# Minibinder substitutions at a basic surface of arsenate reductase

The binder covered a patch of loops and neighbouring helices on arsenate reductase from Comamonadaceae. This surface was rich in arginine and lysine, with threonine hydroxyls and exposed backbone between the charges. The binder, 63 residues long, met it mainly with its second and third helices and the loop joining them. Every structure and every effect on binding described here came from computation, and none was measured.

Target sequence: MTASTSPILVYGIANCDTVKKARAWLAANGAAHEFIDYKKQAPSHALLAAWAQRLGWQALLNTRGTTWRRLDPANRASVSNAASALSLMLAQPSLIRRPAVRWPSGELTLGFAPEAWQTRLQPGSASRA

Starting binder sequence: SKFEKRIRKELRKARKQGKEDFDTDDFDDILDENFKDKISDEDFDVAVYVMLKVIREQKLRKQ

Each round altered the current lead, meaning the best design up to that point, and was compared with it. All substitutions were in the binder.

## 1. p.Phe35Tyr/p.Asp37Ala/p.Leu52Met

In the binder's loop, Phe35 made a backbone hydrogen bond to target Arg64, which Asp37 only grazed. Leu52, in helix 3, lay at the edge of target Arg70. Predicted binding after these substitutions deteriorated. The variant could not be placed reliably on the target, and the loss could not be assigned to any one change.

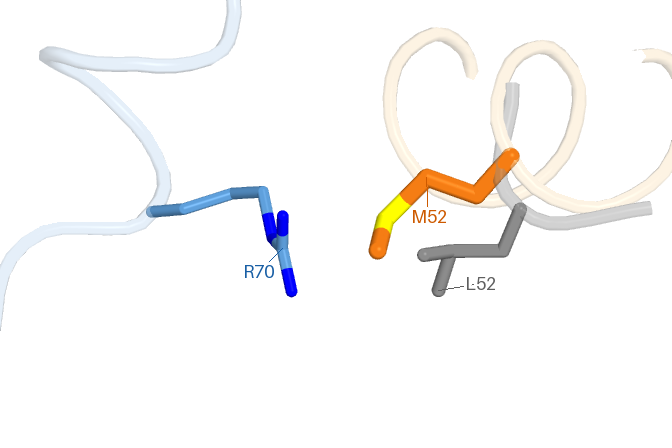
The p.Leu52Met substitution is overlaid on the earlier design's pose near target Arg70, with the old side chain gray, the new one orange and the target's residues blue. Only one of the repeated predictions is pictured each time, with dashes for its possible hydrogen bonds; some don't hold up in repeat predictions, and the text doesn't count them.

## 2. p.Lys36Ile

Binder Lys36, in the same loop, also formed a backbone hydrogen bond to target Arg64. Carrying p.Lys36Ile, the binder formed a modelled interaction weaker than that of the current lead, with no dependable binding geometry. Isoleucine branches close to the backbone and may have disfavored the loop shape that presented hydrogen-bonding groups to the arginine.

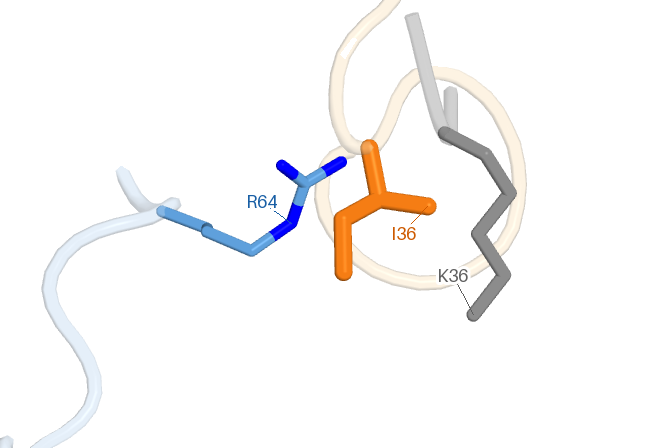
The p.Lys36Ile substitution is overlaid on the earlier pose beside target Arg64.

## 3. p.Asp28Asn

Asp28, in binder helix 2, rested against target Gly65 and Thr67 and hydrogen-bonded to both the backbone and side chains of Thr66 and Thr67. What p.Asp28Asn produced was weaker predicted binding, and the new contacts were unresolved. Asparagine keeps the size of aspartate but loses the charge and swaps an acceptor oxygen for a donor, which probably suited this cluster of target donors poorly.

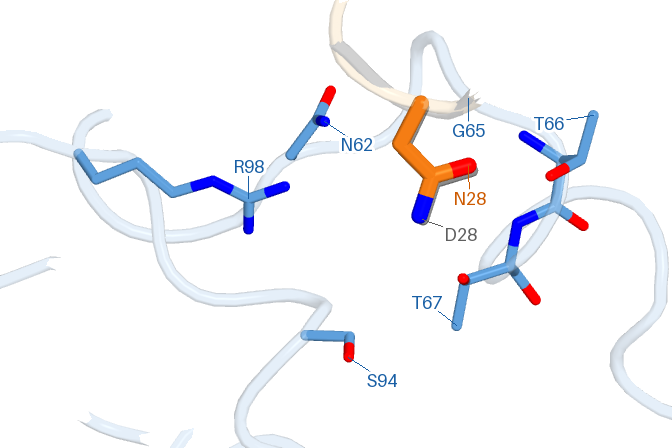
The p.Asp28Asn substitution is overlaid on the earlier pose near target Gly65, Thr66 and Thr67.

## 4. p.Asp25Glu

Binder Asp25, in helix 2, touched target Ile13, formed a salt bridge with Lys39, hydrogen-bonded to Ser94 and made a backbone hydrogen bond with Arg98. Against the target, the p.Asp25Glu variant was predicted to perform worse than the current lead. No trustworthy pose emerged. Since the charge was preserved, the extra methylene was the likely problem, moving the carboxylate out of register with its partners.

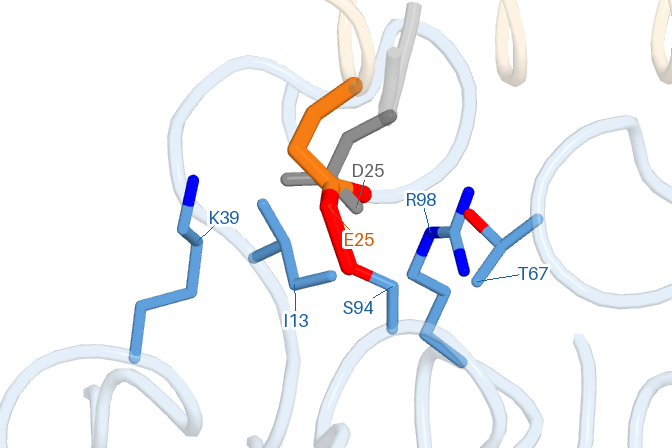
The p.Asp25Glu substitution is shown among target Ile13, Lys39, Ser94 and Arg98.

## 5. p.Asp29Ile

One turn along helix 2, binder Asp29 lay against target Cys16 and formed a salt bridge with Arg98. Incorporating p.Asp29Ile reduced predicted affinity and left the binder's placement uncertain. Isoleucine cannot pair with an arginine's charge, and any hydrophobic contact it offered the cysteine apparently did not compensate.

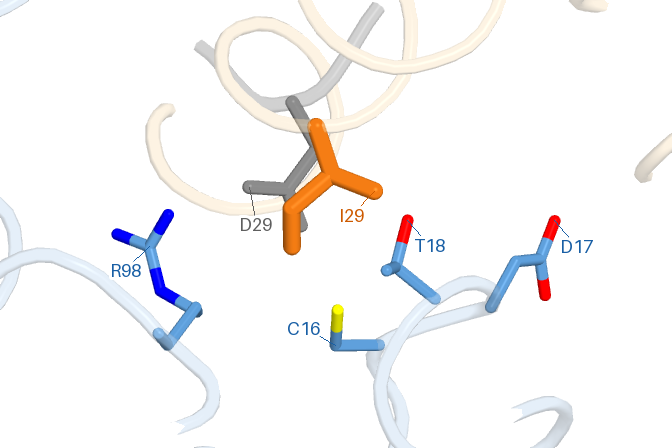
The p.Asp29Ile substitution is shown with target Cys16, Asp17, Thr18 and Arg98.

## 6. p.Asp25Leu

This round put leucine in place of binder Asp25, whose polar partners were target Lys39, Ser94 and Arg98. The substitution was expected to weaken binding, and it gave no reliable complex. Leucine resembles aspartate in shape, but its side chain forms neither salt bridges nor hydrogen bonds. Together with round 4, this suggested that the site needed both a carboxylate and a short reach.

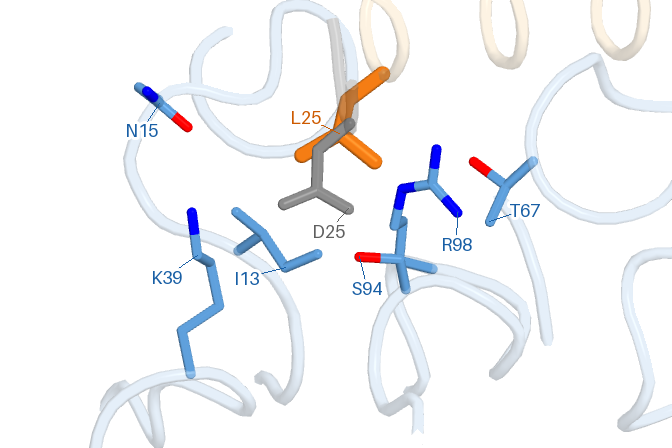
The p.Asp25Leu substitution is shown near target Ile13, Lys39, Ser94 and Arg98.

## 7. p.Glu33Lys/p.Val48Leu/p.Val50Ile

Binder Glu33, in helix 2, brushed target Thr18. In helix 3, Val48 sat against target Thr66 and Arg70, while Val50 had no consistent partner. Computed binding after the three substitutions deteriorated, and the contacts could not be established. A new positive charge facing a basic surface or crowding at position 48 could have been responsible, but the effects were not separated.

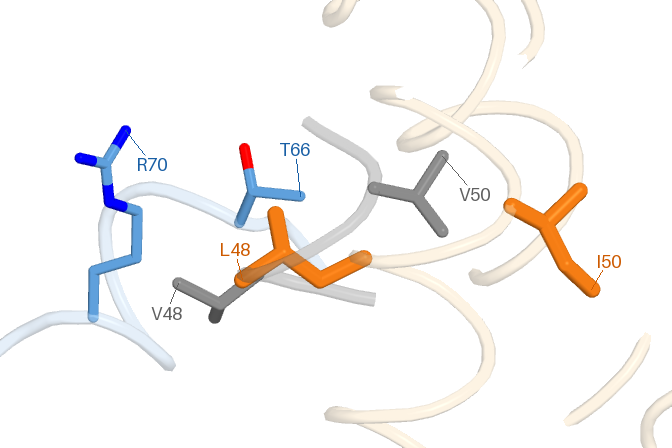
The p.Val48Leu/p.Val50Ile substitutions are shown with target Thr66 and Arg70.

## 8. p.Lys38Glu

Binder Lys38 sat in the loop after helix 2 and had no lasting contact with the target. Carrying p.Lys38Glu, the binder formed a predicted interaction far stronger than that of the current lead, and this variant replaced the starting design.

Glu38 made no steady contact either, and the backbone hydrogen bond from binder Lys36 to target Arg64 disappeared, so direct contacts did not explain the gain. Longer-range electrostatics was a plausible cause, since the swap made the binder more negative by two charge units as it faced a positive patch.

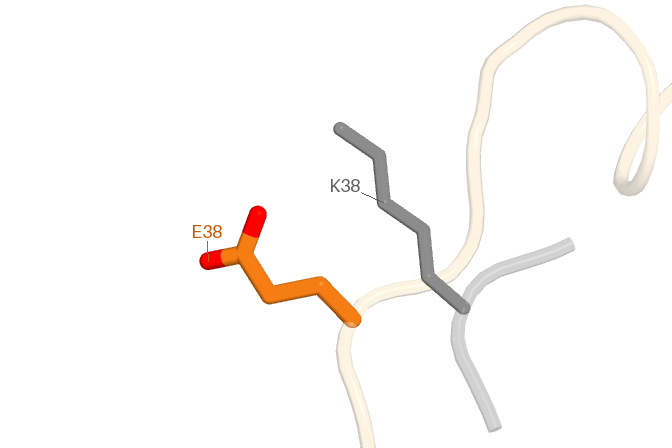
The p.Lys38Glu substitution is shown with no target residue close enough to be drawn.

## 9. p.Glu33Gln/p.Phe35Ala/p.Asp41Asn

In the new lead, Glu33 touched and hydrogen-bonded to target Thr18, Phe35 kept its backbone bond to target Arg64, and Asp41 in helix 3 formed a salt bridge with target Arg69. These substitutions produced far weaker predicted binding, without a credible pose. Two negative charges were removed along with an aromatic ring that may have supported the loop, and any of these losses could have contributed.

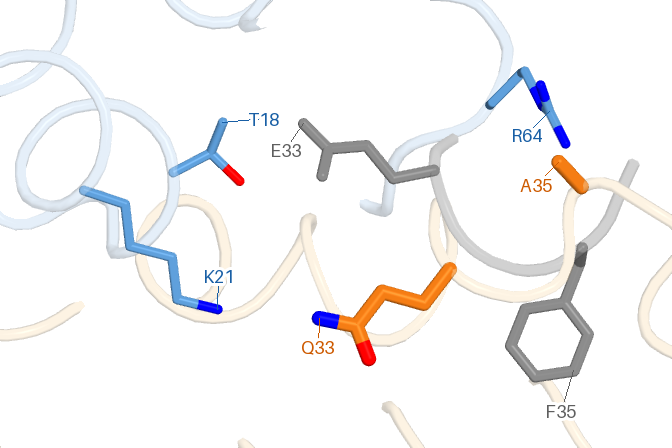
The p.Glu33Gln/p.Phe35Ala substitutions are shown with target Thr18, Lys21 and Arg64.

## 10. p.Gln17Glu

Gln17, in binder helix 1, hydrogen-bonded to target Lys21. In the predictions, the p.Gln17Glu variant performed about on par with the current lead, and it was not kept. Glu17 formed a salt bridge with that lysine but also brought its charge close to target Asp17. The attraction and repulsion may have roughly cancelled.

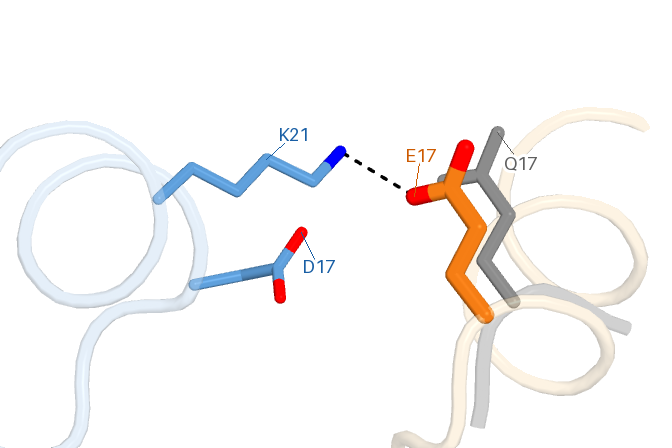
The p.Gln17Glu substitution is shown beside target Asp17 and Lys21.

## 11. p.Asp26Glu/p.Asp28Asn/p.Leu31His

All three positions lay in binder helix 2. Asp26 skimmed target Asn15, Cys16 and Asp17; Asp28 held its hydrogen bonds to target Thr66 and Thr67; and Leu31 covered target Gly65. Incorporating the set greatly reduced predicted affinity, and no binding mode could be trusted. Asparagine at 28 had been unfavorable alone in round 3 and probably contributed again, while the share of the other two changes remained unknown.

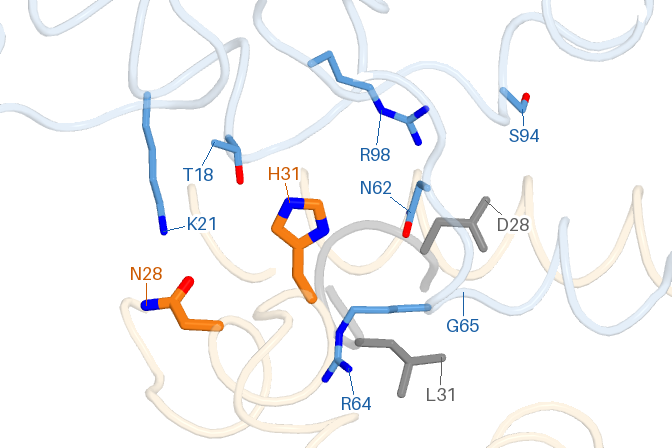
The p.Asp28Asn/p.Leu31His substitutions are overlaid on the earlier pose near target Asn62, Arg64 and Gly65.

## 12. p.Met51Asp

Met51, in binder helix 3, leaned on target Thr66 and Arg70. The p.Met51Asp substitution was expected to improve binding, and it joined Glu38 in the current lead.

Asp51 stayed against target Thr66 and added a hydrogen bond to it, but no longer contacted Arg70. That arginine instead met binder Leu52 and hydrogen-bonded to binder Thr24, which also settled against target Thr67. The gain may have come from the new polar bond together with this local rearrangement.

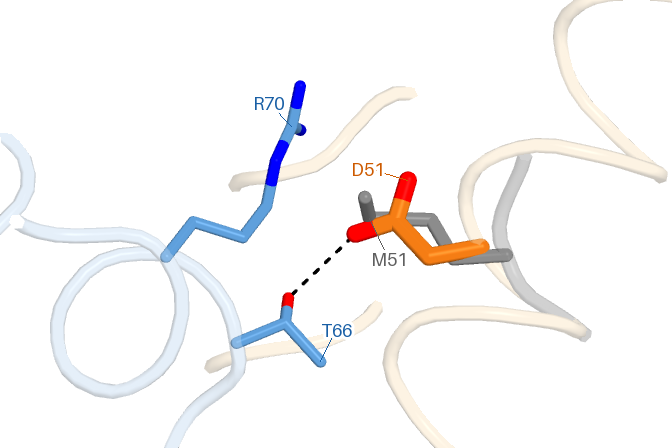
The p.Met51Asp substitution is shown with target Thr66 and Arg70.

## 13. p.Asp32Gln

Binder Asp32, in helix 2, touched target Asn62 and formed salt bridges with Arg64 and Arg97. Modelled binding after p.Asp32Gln deteriorated.

Gln32 lay against target Asn62 and Arg97 with neither salt bridge. The effect spread along the helix: binder Asp25 and Asp29 lost their salt bridges to target Arg98, and binder Glu33 lost its hydrogen bond to target Thr18. Asp29 gained hydrogen bonds to target Thr18 and the backbone of Asp17, apparently too little to compensate. The charge at 32 probably helped hold the helix in register.

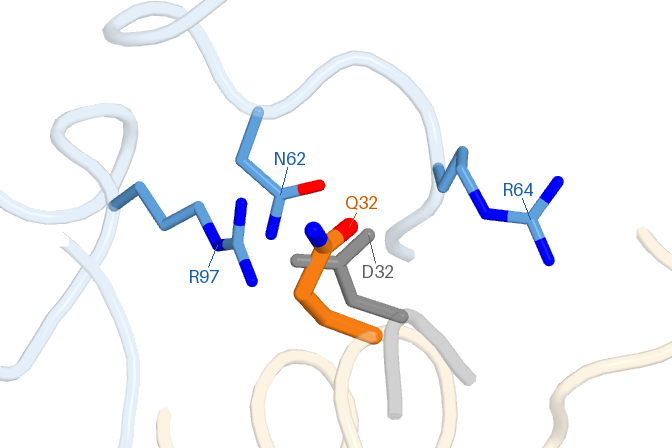
The p.Asp32Gln substitution is shown among target Asn62, Arg64 and Arg97.

## 14. p.Glu33His

Binder Glu33 rested on target Thr18 and hydrogen-bonded to it. Carrying p.Glu33His, the binder formed a computed interaction far weaker than that of the current lead.

His33 still touched the threonine but lacked the hydrogen bond. Binder Thr24 left target Thr67 and Arg70 for Thr66, binder Asp28 lost its packing against Thr67, and binder Lys13 approached the like-charged target Lys21. A new hydrogen bond joined binder Asp26 to the backbone of target Asp17. Exchanging a flexible acid for a mostly neutral ring seemed to cost attraction and unsettle the wider interface.

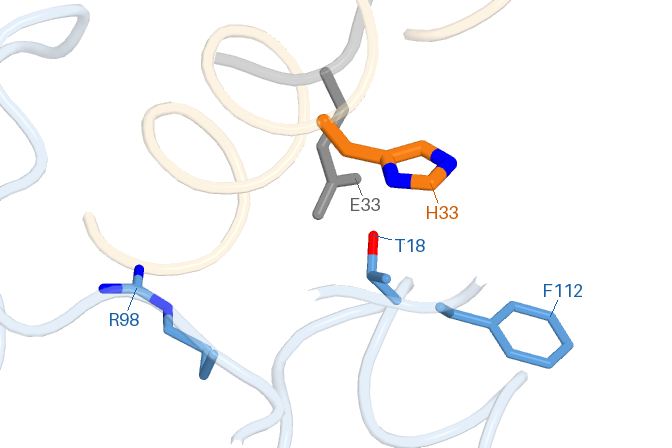
The p.Glu33His substitution is shown with target Thr18, Arg98 and Phe112.

## 15. p.Gln17Glu/p.Phe44Leu/p.Asp51Met

In the current lead, Gln17 only just reached target Asp17 and Lys21. In helix 3, Phe44 lay against target Arg64 and Arg69, and Asp51 hydrogen-bonded to target Thr66. What the combination produced was tighter predicted binding, and all three substitutions were carried forward.

Glu17 again paired with target Lys21 close to Asp17, Leu44 fitted against target Gly65 and Arg69, and the restored Met51 contacted target Thr66 and Arg70. Binder Ile39 gained contact with target Arg64, as did binder Asp25 with target Cys16. Meanwhile, binder Thr24 lost target Thr67 and Arg70, and binder Asp32 lost target Asn62.

The smaller leucine may have let the loop and helix 3 seat more closely. It was a plausible contributor because Glu17 alone had been neutral and Met51 reversed an earlier gain, but it was never tested separately, so the improvement belonged to the set.

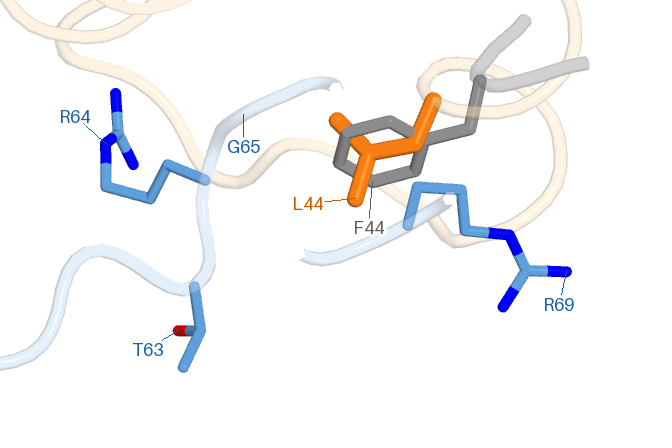
The p.Phe44Leu substitution is shown near target Thr63, Arg64, Gly65 and Arg69.

## 16. p.Glu17Gln/p.Asp37Tyr/p.Met51Trp

Binder Glu17 paired with target Lys21, Asp37 now made a backbone hydrogen bond to target Arg64, and Met51 lay across target Thr66 and Arg70. This variant was predicted to perform far worse than the current lead, and its position on the target was uncertain. The loss of two acids and the bulk of two aromatic rings were both possible causes.

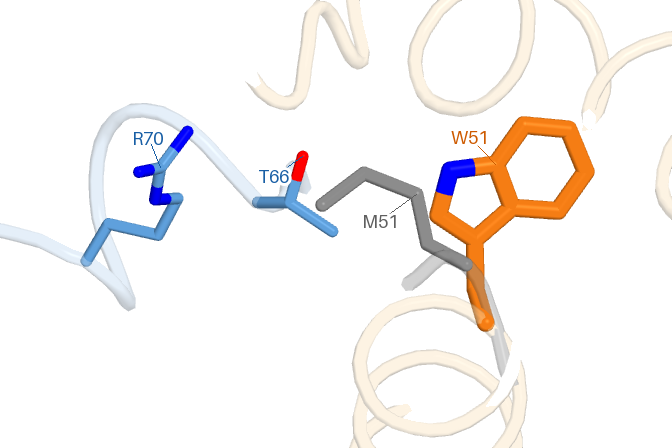
The p.Met51Trp substitution is shown with target Thr66 and Arg70.

## 17. p.Ala47Asn

Ala47, in binder helix 3, made only glancing contact with target Thr66. Incorporating p.Ala47Asn sharply reduced predicted affinity and left no reliable pose to inspect. Asparagine is larger, more polar and less favorable to helices than alanine, so it may have crowded a narrow gap or disturbed helix 3.

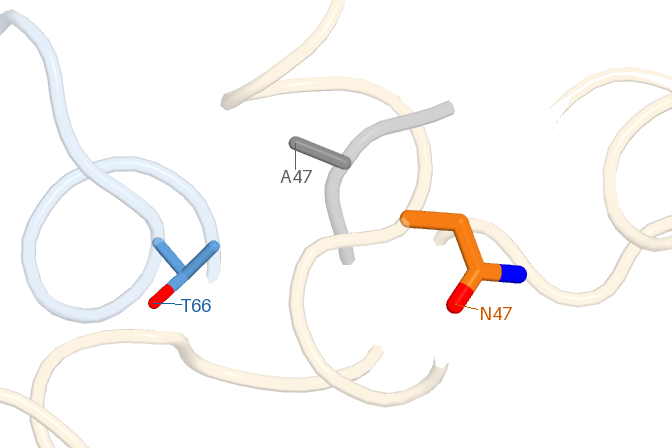
The p.Ala47Asn substitution is overlaid on the earlier pose beside target Thr66.

## 18. p.Asp25Glu

In the current lead, Asp25 touched target Cys16, formed salt bridges with Lys39 and Arg98, and kept its hydrogen bond to Ser94 and its backbone bond with Arg98. Here p.Asp25Glu was expected to weaken binding greatly.

Glu25 retained target Lys39 and Ser94 but lost Cys16 and both links to Arg98. A close approach of like charges between binder Lys19 and target Lys20 also vanished, without rescuing the variant. As in round 4, the longer acid appeared unable to satisfy all of aspartate's partners at once.

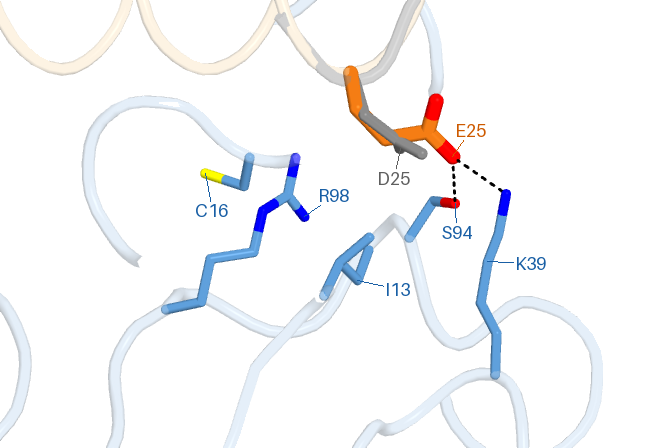
The p.Asp25Glu substitution is shown among target Cys16, Lys39, Ser94 and Arg98.

## The best design

The lead from round 15 ranked highest overall, with predicted binding far better than that of the start. Because position 51 had returned to methionine, its net changes were p.Gln17Glu/p.Lys38Glu/p.Phe44Leu.

Final binder sequence: SKFEKRIRKELRKARKEGKEDFDTDDFDDILDENFKDEISDEDLDVAVYVMLKVIREQKLRKQ

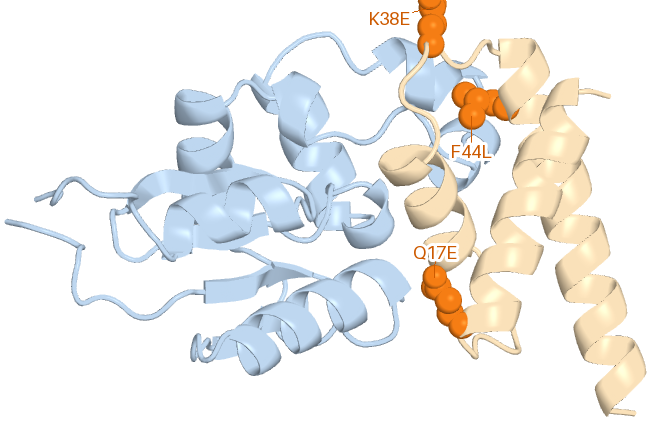
The final complex is shown with the target pale blue, the binder pale orange and the side chains that differ from the start as orange spheres.

## What the predictions favored

The predictions favored an acidic helix 2 with precisely placed carboxylates. Binder Asp25 engaged target Lys39, Ser94 and Arg98; Asp28 bonded to target Thr66 and Thr67; Asp29 paired with target Arg98; and Asp32 bridged target Arg64 and Arg97. Every replacement tried at these aspartates lowered predicted binding. At position 33, beside target Thr18, glutamate was much preferred to histidine.

The following loop held target Arg64 largely through backbone hydrogen bonds, and glutamate at 38 was strongly favored over lysine despite lacking a direct partner. Helix 3 supplied Asp41 and Asp45 for target Arg69, and medium-sized hydrophobic side chains at 44 and 48 for the stretch from target Gly65 to Arg70. Position 51 accommodated methionine or aspartate, with aspartate ahead in the only isolated comparison, while position 17 accepted glutamine or glutamate.

The changes to avoid were neutralizing the helix 2 acids, lengthening Asp25, placing isoleucine at 36 and replacing the small Ala47 with asparagine. Lysine at 33 and aromatic rings at 37 and 51 also warranted caution, although they appeared only in combinations.